# Reading a nanobody interface with a DUF4286 protein

The target was a DUF4286 family protein from Bacteroides sp.

Target sequence: MMTIFNTTFFFAEAIAEKLRAELRTHWLKASTSLGVLPPLVLRMDAEEGVCRLAIQTYLQSPVEAERFEQEIASVLISYLTSMFGPEQFTAFSTIMEETEL

Starting nanobody (VHH): QVQLQESGGGLVQAGGSLRLSCAASGTTSSIFFTGWYRQAPGKERELVAGISDDGDTRYADSVKSRFTISRDNAKNTVYLQMNSLKPEDTAVYYCAAFAFTGTYRFYWGQGTQVTVSS

A model of the two together, with the target as the first chain:
């Protein structure tokens, strides 16, 4: 059973280049190092000038996903919010598990 | 694994200046961002200024042009020069560092009081 830590990032176009660089340096590096599969980076359609993308990290279990949230995601979101400000950046995470229809 | 010590706070009259210092010790090479935050009574803690390991800086709008953040790598110290101080700058000022040592961590100093009298 695969557990997915999904984070969706919402950000102003003005910060997009630097935000993507920060995500490569920190978030994607952590997701690659700790994930059991290569992470997915997904673009979502922009609405009203707000860019959106998601990073999905594949983990062994819900326990590892909660650890990723506490030790990686929450710290990096705090850092990015400090760097860019809450008016230009926010993120939301969801823990999901693979299932059948 | 990182310790931060703030200094330089105190009482100053409006229009005056102070320089805050944040001296880091321990595994300081792991730090990738250092910021000054402040918290006034009954308010949320807010970023005042920050500096990344590549030298980029960020300032809150309320302090732009009055405050300057800088770093002395030889002393592992980050400074906040605060000019043209106003009573609304009164707060406890905290230094914080974001670091990577195999996991992400952030560290706080104990804070230093800045009081600006009219």
């Amino acid at each position: 059973m695969m557990t997915i830590f999904n984070t969706t990032f919402f950000f102003a176009e003005a910060i997009a280049e630097k935000l993507r660089a920060e995500l490569r340096t920190h978030w994607l590096k952590a997701s690659t190092s700790l994930g059991v599969l290569p992470p997915l980076v997904l673009r979502m359609d922009a609405e009203e000038g707000v860019c959106r993308l998601a990073i999905q990290t594949y983990l062994q279990s819900p326990v590892e996903a909660e650890r990723f949230e506490q030790e990686i995601a929450s710290v990096l979101i705090s850092y990015l919010t400090s760097m860019f400000g809450p008016e230009q950046f926010t993120a939301f995470s969801t823990i999901m598990e693979e299932t059948e229809l | 694994q990182v310790q931060l010590q703030e200094s330089g706070g105190g009482l100053v009259q409006a229009g005056g200046s102070l320089r805050l210092s944040c001296a880091a010790s321990g595994t300081t090479s792991s730090i990738f961002f250092t910021g000054w935050y402040r918290q006034a009574p009954g308010k949320e803690r807010e970023l005042v200024a920050g500096i990344s390991d590549d030298g980029d800086t960020r300032y809150a709008d309320s302090v732009k042009s009055r405050f300057t953040i800088s770093r002395d790598n030889a002393k592992n110290t980050v400074y906040l020069q605060m000019n043209s101080l106003k009573p609304e700058d009164t707060a406890v000022y905290y230094c914080a560092a974001f670091a990577f040592t195999g996991t992400y961590r952030f560290y706080w100093g104990q804070g230093t009081q800045v009081t600006v009298s009219s």

The site was largely helical. From the binder's CDR1 loop, F32 lay against target H26 and Y79, and F33 against Y79, S82 and M83. In CDR2, D56 formed a salt bridge with target K18, and R58 hydrogen-bonded to the backbone of S82 and M83. In CDR3, F98, Y104 and F106 together covered target H26, I72, V75, L76, S78 and Y79. Framework residues Y37 and L47 met target S82.

Every structure and every change in binding described here was a prediction, not a measurement. Each step edited the best design so far, called the parent sequence. Numbering is sequential along each chain and follows no antibody scheme.

## 1. F98Y and F100Q

Relative to the parent sequence, F98Y with F100Q was predicted to bind better. Binder Y98 kept the ring's contacts with target V75, S78 and Y79 and added a hydrogen bond to S78, a plausible source of the gain. Position 100 made no lasting contact before or after, while binder T103 settled against target E71. Both edits were carried forward.

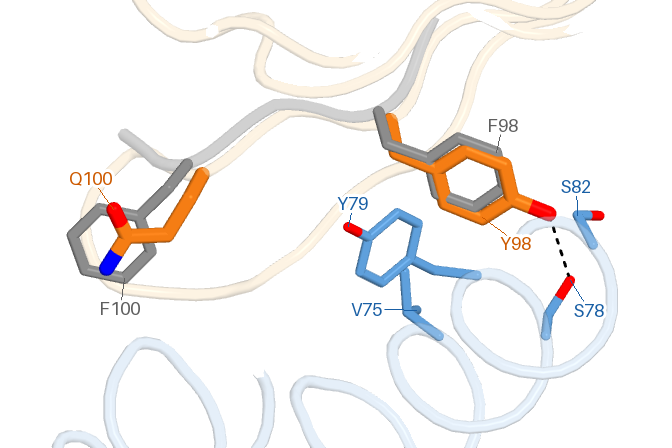
F98Y and F100Q with target V75, S78, Y79 and S82; old side chains are gray, new ones orange and target residues blue. These views use one predicted model apiece and draw its polar contacts as dashes; the text goes by what most predictions agree on, which may be fewer bonds.

## 2. Y98D and Y104T

With Y98D and Y104T, predicted affinity decreased sharply. Binder Y98 had covered target V75, S78 and Y79, and Y104 had covered H26, I72, V75 and L76. The variant could not be placed reliably, but a charged aspartate may have been costly on this largely nonpolar surface.

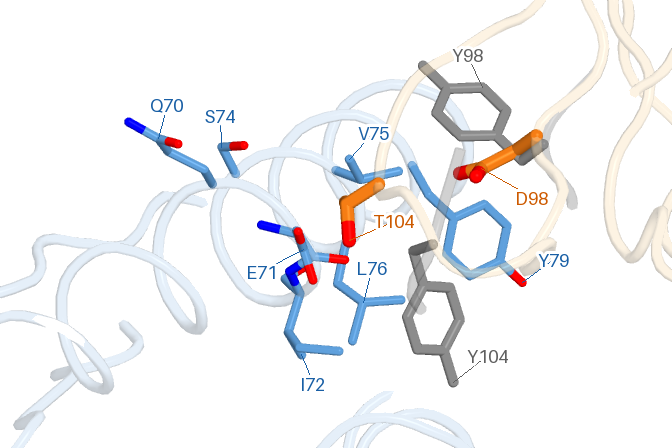
Y98D and Y104T overlaid on the parent's pose, with target I72, V75, L76 and Y79.

## 3. F32L, D53S and T103I

In the modelled complex, the F32L, D53S and T103I variant bound far less favorably than the parent sequence. Binder F32 had rested on target H26 and Y79, and T103 on E71, while D53 had no steady partner. No dependable pose emerged to show which edit was responsible.

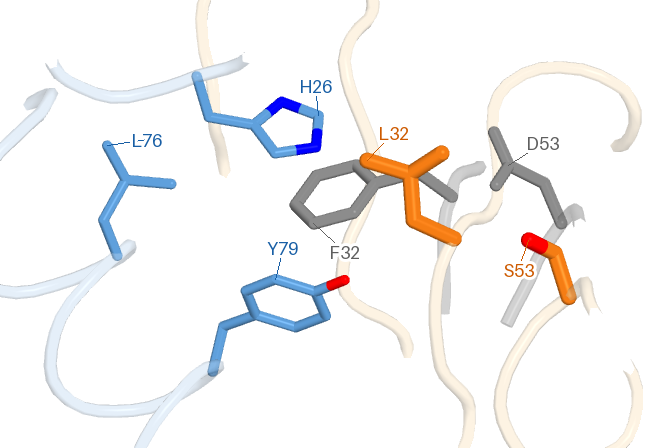
F32L and D53S with target H26, L76 and Y79.

## 4. R58E, Y98V and Y104T

Together, R58E, Y98V and Y104T were expected to bind far worse than the parent sequence. Glutamate could not donate the hydrogen bonds that binder R58 had given the target backbone, and two contacting CDR3 rings disappeared as well. Any of these losses may have mattered, as the new geometry was uncertain.

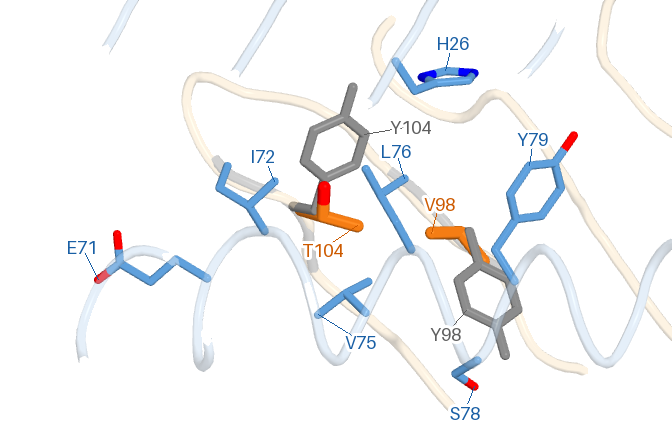
Y98V and Y104T overlaid on the parent's pose, with target H26, V75, S78 and Y79.

## 5. F32L, D53S and F106E

The F32L, D53S and F106E variant's predicted affinity increased. Binder L32 preserved the packing against target H26 and Y79, S53 had no steady partner, and position 106 still only grazed the target. Binder F33 gained contact with target S82, and T103 exchanged packing on E71 for a hydrogen bond to its backbone. Binder R58 lost its packing on target M83, and Y104 its backbone bond to E71.

All three edits were carried forward. Two had also appeared in step 3, so the contrast pointed to harm from T103I, help from F106E, or both.

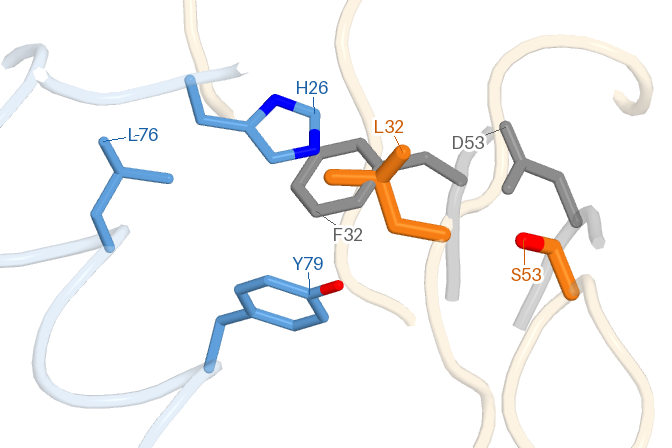
F32L and D53S beside target H26, L76 and Y79.

## 6. Y98H, Y104H and R105N

As modelled, the Y98H, Y104H and R105N variant bound far less favorably. Both binder tyrosines had combined packing with hydrogen bonds, whereas R105 had only brushed target V75. Smaller, more polar histidines may have suited the surface poorly, though no reliable pose confirmed this.

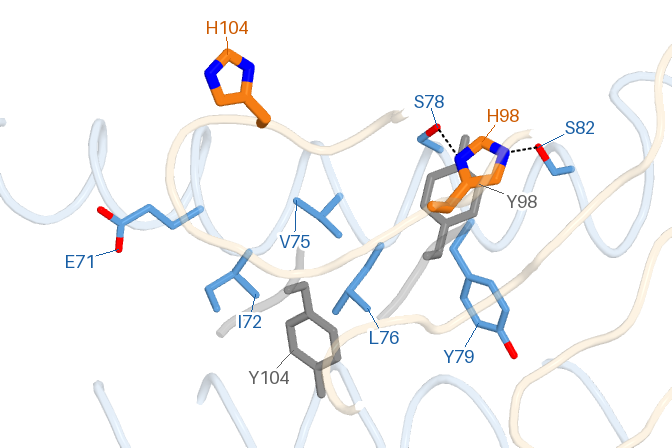
Y98H and Y104H with target I72, V75, S78 and Y79.

## 7. S52M

Relative to the parent sequence, S52M was predicted to bind worse. Binder S52 had scarcely reached target K18 and M83. The methionine packed against M83, as did binder R58, but F33 lost that contact. The long side chain may have displaced a more useful aromatic partner.

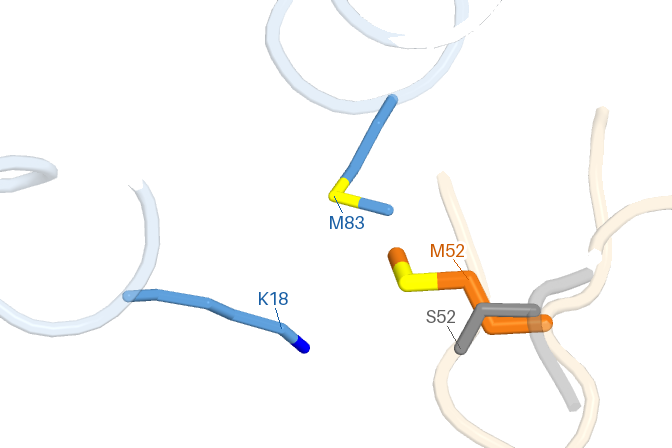
S52M with target K18 and M83.

## 8. T103I

The T103I variant's computed affinity fell steeply. Binder T103 had hydrogen-bonded to the backbone of target E71, whereas isoleucine merely lay against that residue. Extra bulk, combined with the missing hydroxyl, was a possible cause. The result also made T103I a likely contributor in step 3.

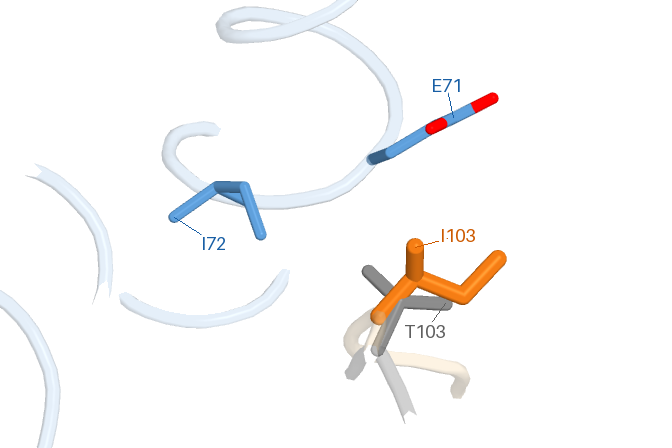
T103I with target E71 and I72.

## 9. L32V, D56E and E106R

In the model, the L32V, D56E and E106R variant bound much less favorably. The edits shortened the side chain facing target H26 and Y79, lengthened the acid paired with K18, and reversed a charge near V75 and S78. Without a trustworthy pose, the cause remained open.

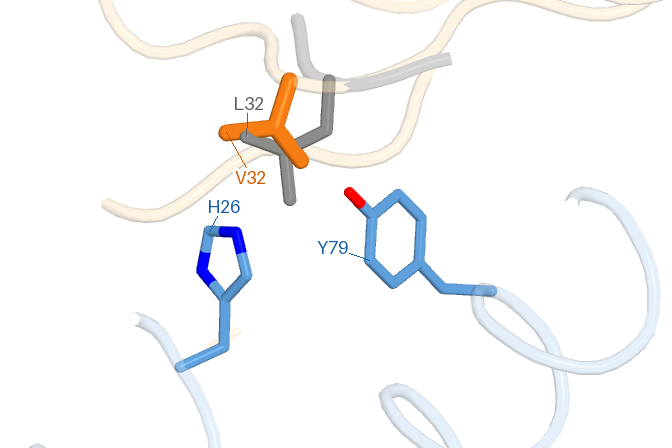
L32V with target H26 and Y79.

## 10. Y104F

Y104F was predicted to bind about as well as the parent sequence, and was not adopted. The ring lost its hydrogen bond to target H26 and traded contact with I72 for Y79. Binder Q100 now hydrogen-bonded to H26, perhaps compensating. Binder Y98 and T103 also lost their hydrogen bonds, so neither bond seemed indispensable.

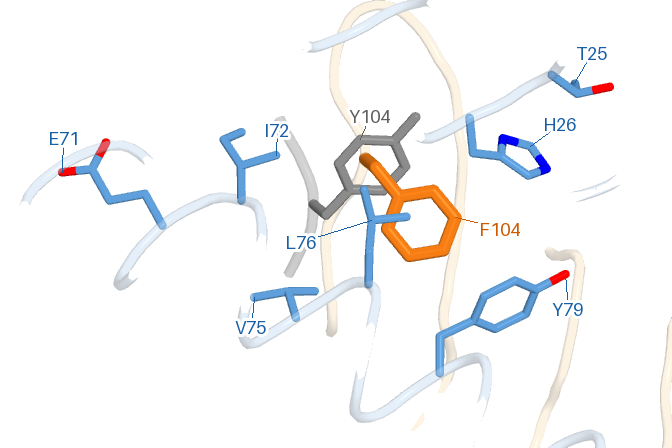
Y104F with target H26, I72, V75, L76 and Y79.

## 11. L32N, T103A and R105Q

Predicted affinity dropped greatly with L32N, T103A and R105Q. Asparagine put a polar amide where leucine had met target H26 and Y79, and alanine removed the hydroxyl near E71. Either could have hurt, but the variant's placement was too uncertain to tell.

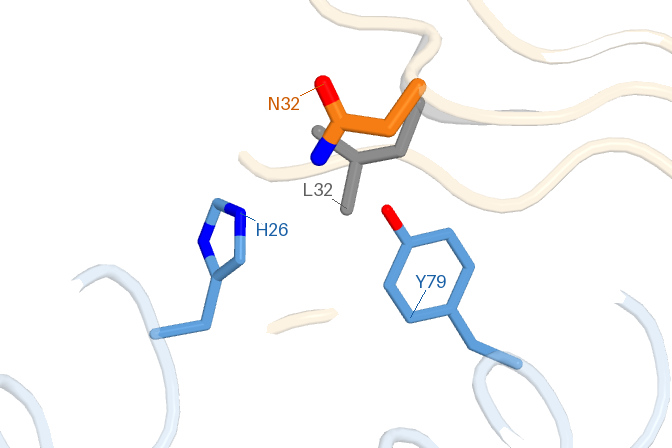
L32N with target H26 and Y79.

## 12. Y98F

In the modelled complex, Y98F bound less favorably than the parent sequence. Phenylalanine still lay against target S78 and Y79 but could not hydrogen-bond to S78. This reversal isolated the tyrosine hydroxyl and supported the inference that it had helped in step 1.

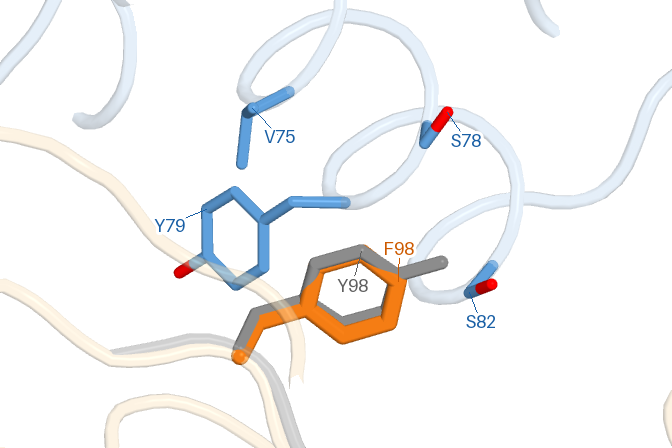
Y98F with target V75, S78, Y79 and S82.

## 13. R58I and Q100S

R58I with Q100S was expected to bind far worse. Binder R58 had hydrogen-bonded to the backbone of target S82 and lain along F84 and G85, whereas isoleucine reached only F84. Position 100 lost just a faint touch on target H26, making R58I the likelier, though unproven, cause.

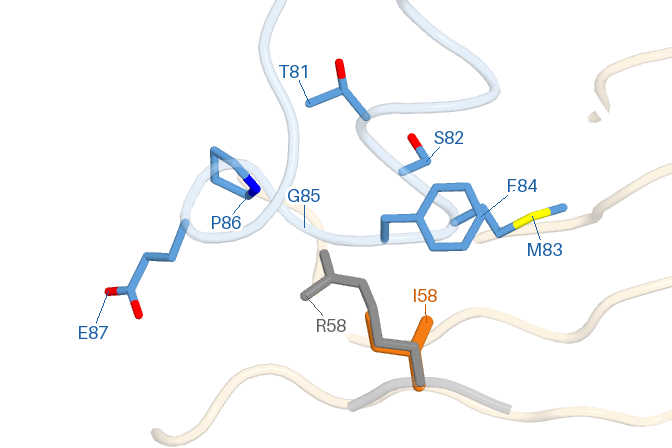
R58I with target S82, F84 and G85.

## 14. L32F, R58Y and T103V

Predicted affinity was roughly maintained with L32F, R58Y and T103V, and the parent sequence stayed. Binder F32 kept target H26 and Y79, while V103 touched E71 without threonine's hydrogen bond. Binder Y58 met target M83 and hydrogen-bonded to K18, which lost its salt bridge with binder D56. New hydrogen bonds, including one from binder E106 to target S78, may have offset the losses.

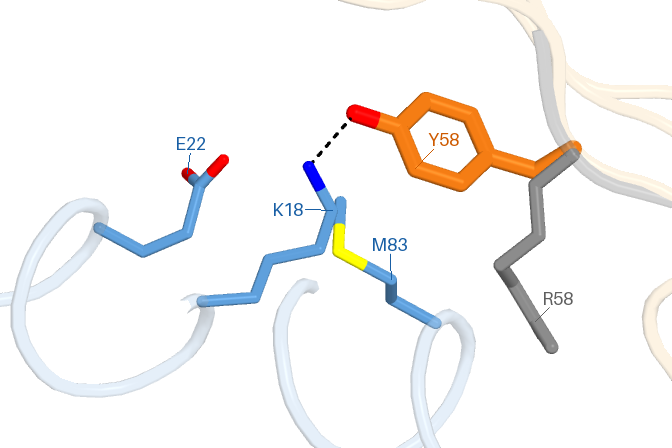
R58Y with target K18, E22 and M83, the old binder overlaid on the new pose.

## 15. L32I and Y104E

As modelled, the L32I and Y104E variant bound far less favorably. It had no well-defined pose, but a carboxylate beside target I72, V75 and L76, and near acidic E71, was plausibly unfavorable. Altered branching at binder position 32 could also have contributed.

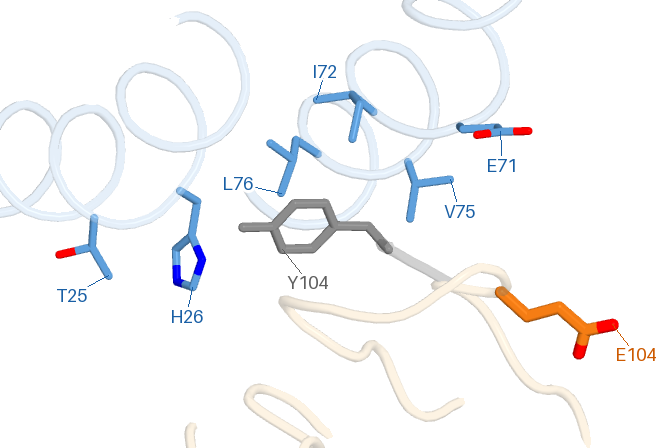
Y104E overlaid on the parent's pose, with target H26, E71, I72, V75 and L76.

## 16. L32G, D54L and R58K

Computed affinity decreased sharply with L32G, D54L and R58K. Glycine removed the side chain facing target H26 and Y79, leucine removed an acid paired with K18, and lysine offered fewer hydrogen-bond donors to the S82 backbone. No reliable structure separated these effects.

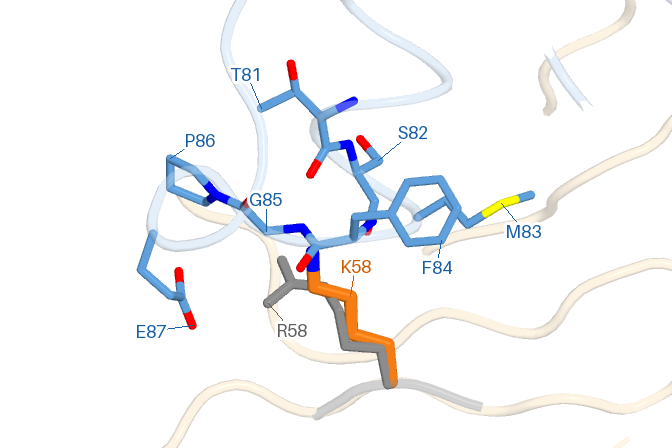
R58K overlaid on the parent's pose, with target S82, F84 and G85.

## 17. Y98S and T103Y

Relative to the parent sequence, Y98S with T103Y was predicted to bind far worse. Serine lacked the ring that had covered target S78 and Y79, and tyrosine may have crowded E71. Both explanations were tentative, since the pose was unresolved.

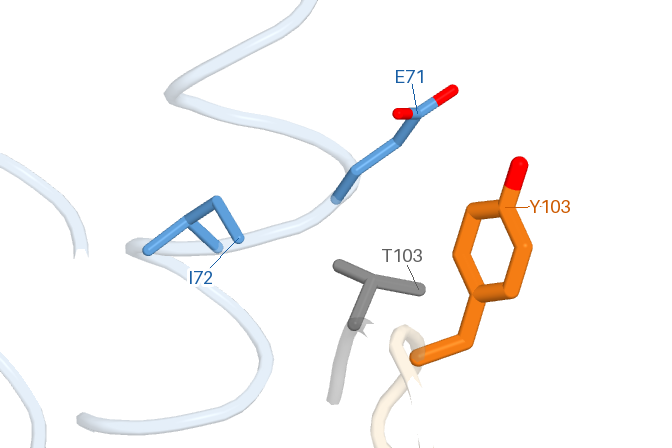
T103Y with target E71 and I72.

## 18. S52N

In the model, S52N bound about as favorably as the parent sequence, and was not kept. Binder N52 and R58 gained packing against target M83. However, binder L32 left target H26, Y98 lost its bond to S78, and D54 approached the like-charged E22. Gains and losses apparently cancelled.

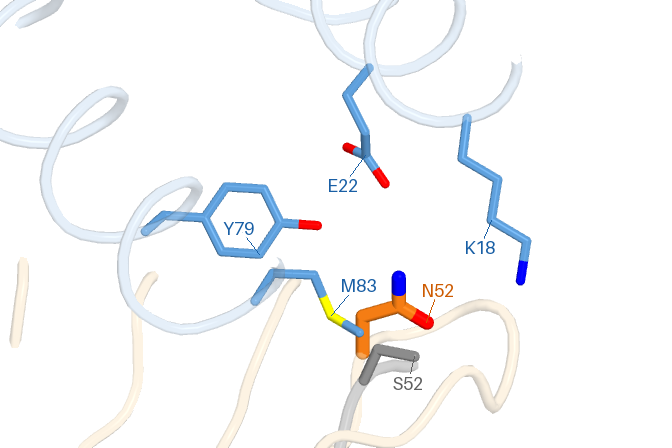
S52N with target K18, E22, Y79 and M83.

## 19. Y104V

The Y104V variant's predicted affinity increased, and the edit was kept. Valine still packed against target H26 and L76 but gave up I72, V75 and the hydrogen bond to H26. Binder Q100 gained packing on target H26, and T103 on I72, although Y98 and T103 lost their hydrogen bonds. A compact nonpolar residue may have let the loop settle better, but the contacts alone did not explain the gain.

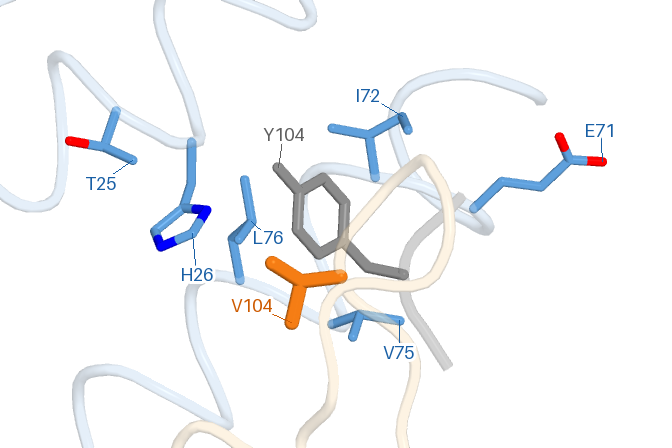
Y104V with target H26, I72, V75 and L76.

## What this target wants from a binder

The best design carried F32L, D53S, F98Y, F100Q, Y104V and F106E. It had a confidently modelled interface and was predicted to bind far better than the start.

Final sequence: QVQLQESGGGLVQAGGSLRLSCAASGTTSSILFTGWYRQAPGKERELVAGISSDGDTRYADSVKSRFTISRDNAKNTVYLQMNSLKPEDTAVYYCAAYAQTGTVREYWGQGTQVTVSS

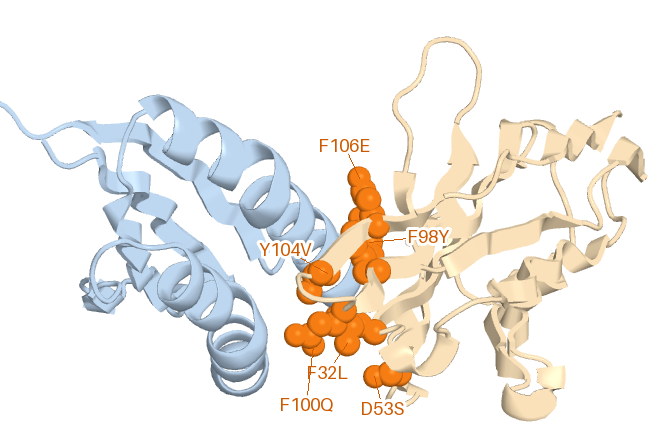
The final complex, with the target pale blue, the binder pale orange and side chains that differ from the start as orange spheres.

The predictions favored nonpolar packing across the target's helices: leucine or phenylalanine at binder position 32 against H26 and Y79, with the unedited F33 against Y79, S82 and M83. At binder position 98 they preferred tyrosine to phenylalanine, even though its bond to target S78 did not persist. At 104, compact valine against target H26 and L76 outperformed tyrosine.

Around this core, the favored design kept binder D54 and D56 paired with target K18, Y37 and R58 hydrogen-bonded to S82, and a small threonine at 103 beside I72. Tyrosine at 58 and valine at 103 were tolerated in one combined variant.

The predictions argued directly against methionine at binder position 52 and isoleucine at 103. They also disfavored variants with glycine or asparagine at 32, isoleucine at 58, small residues at 98, or acids at 58, 98 or 104, although those edits always came with others.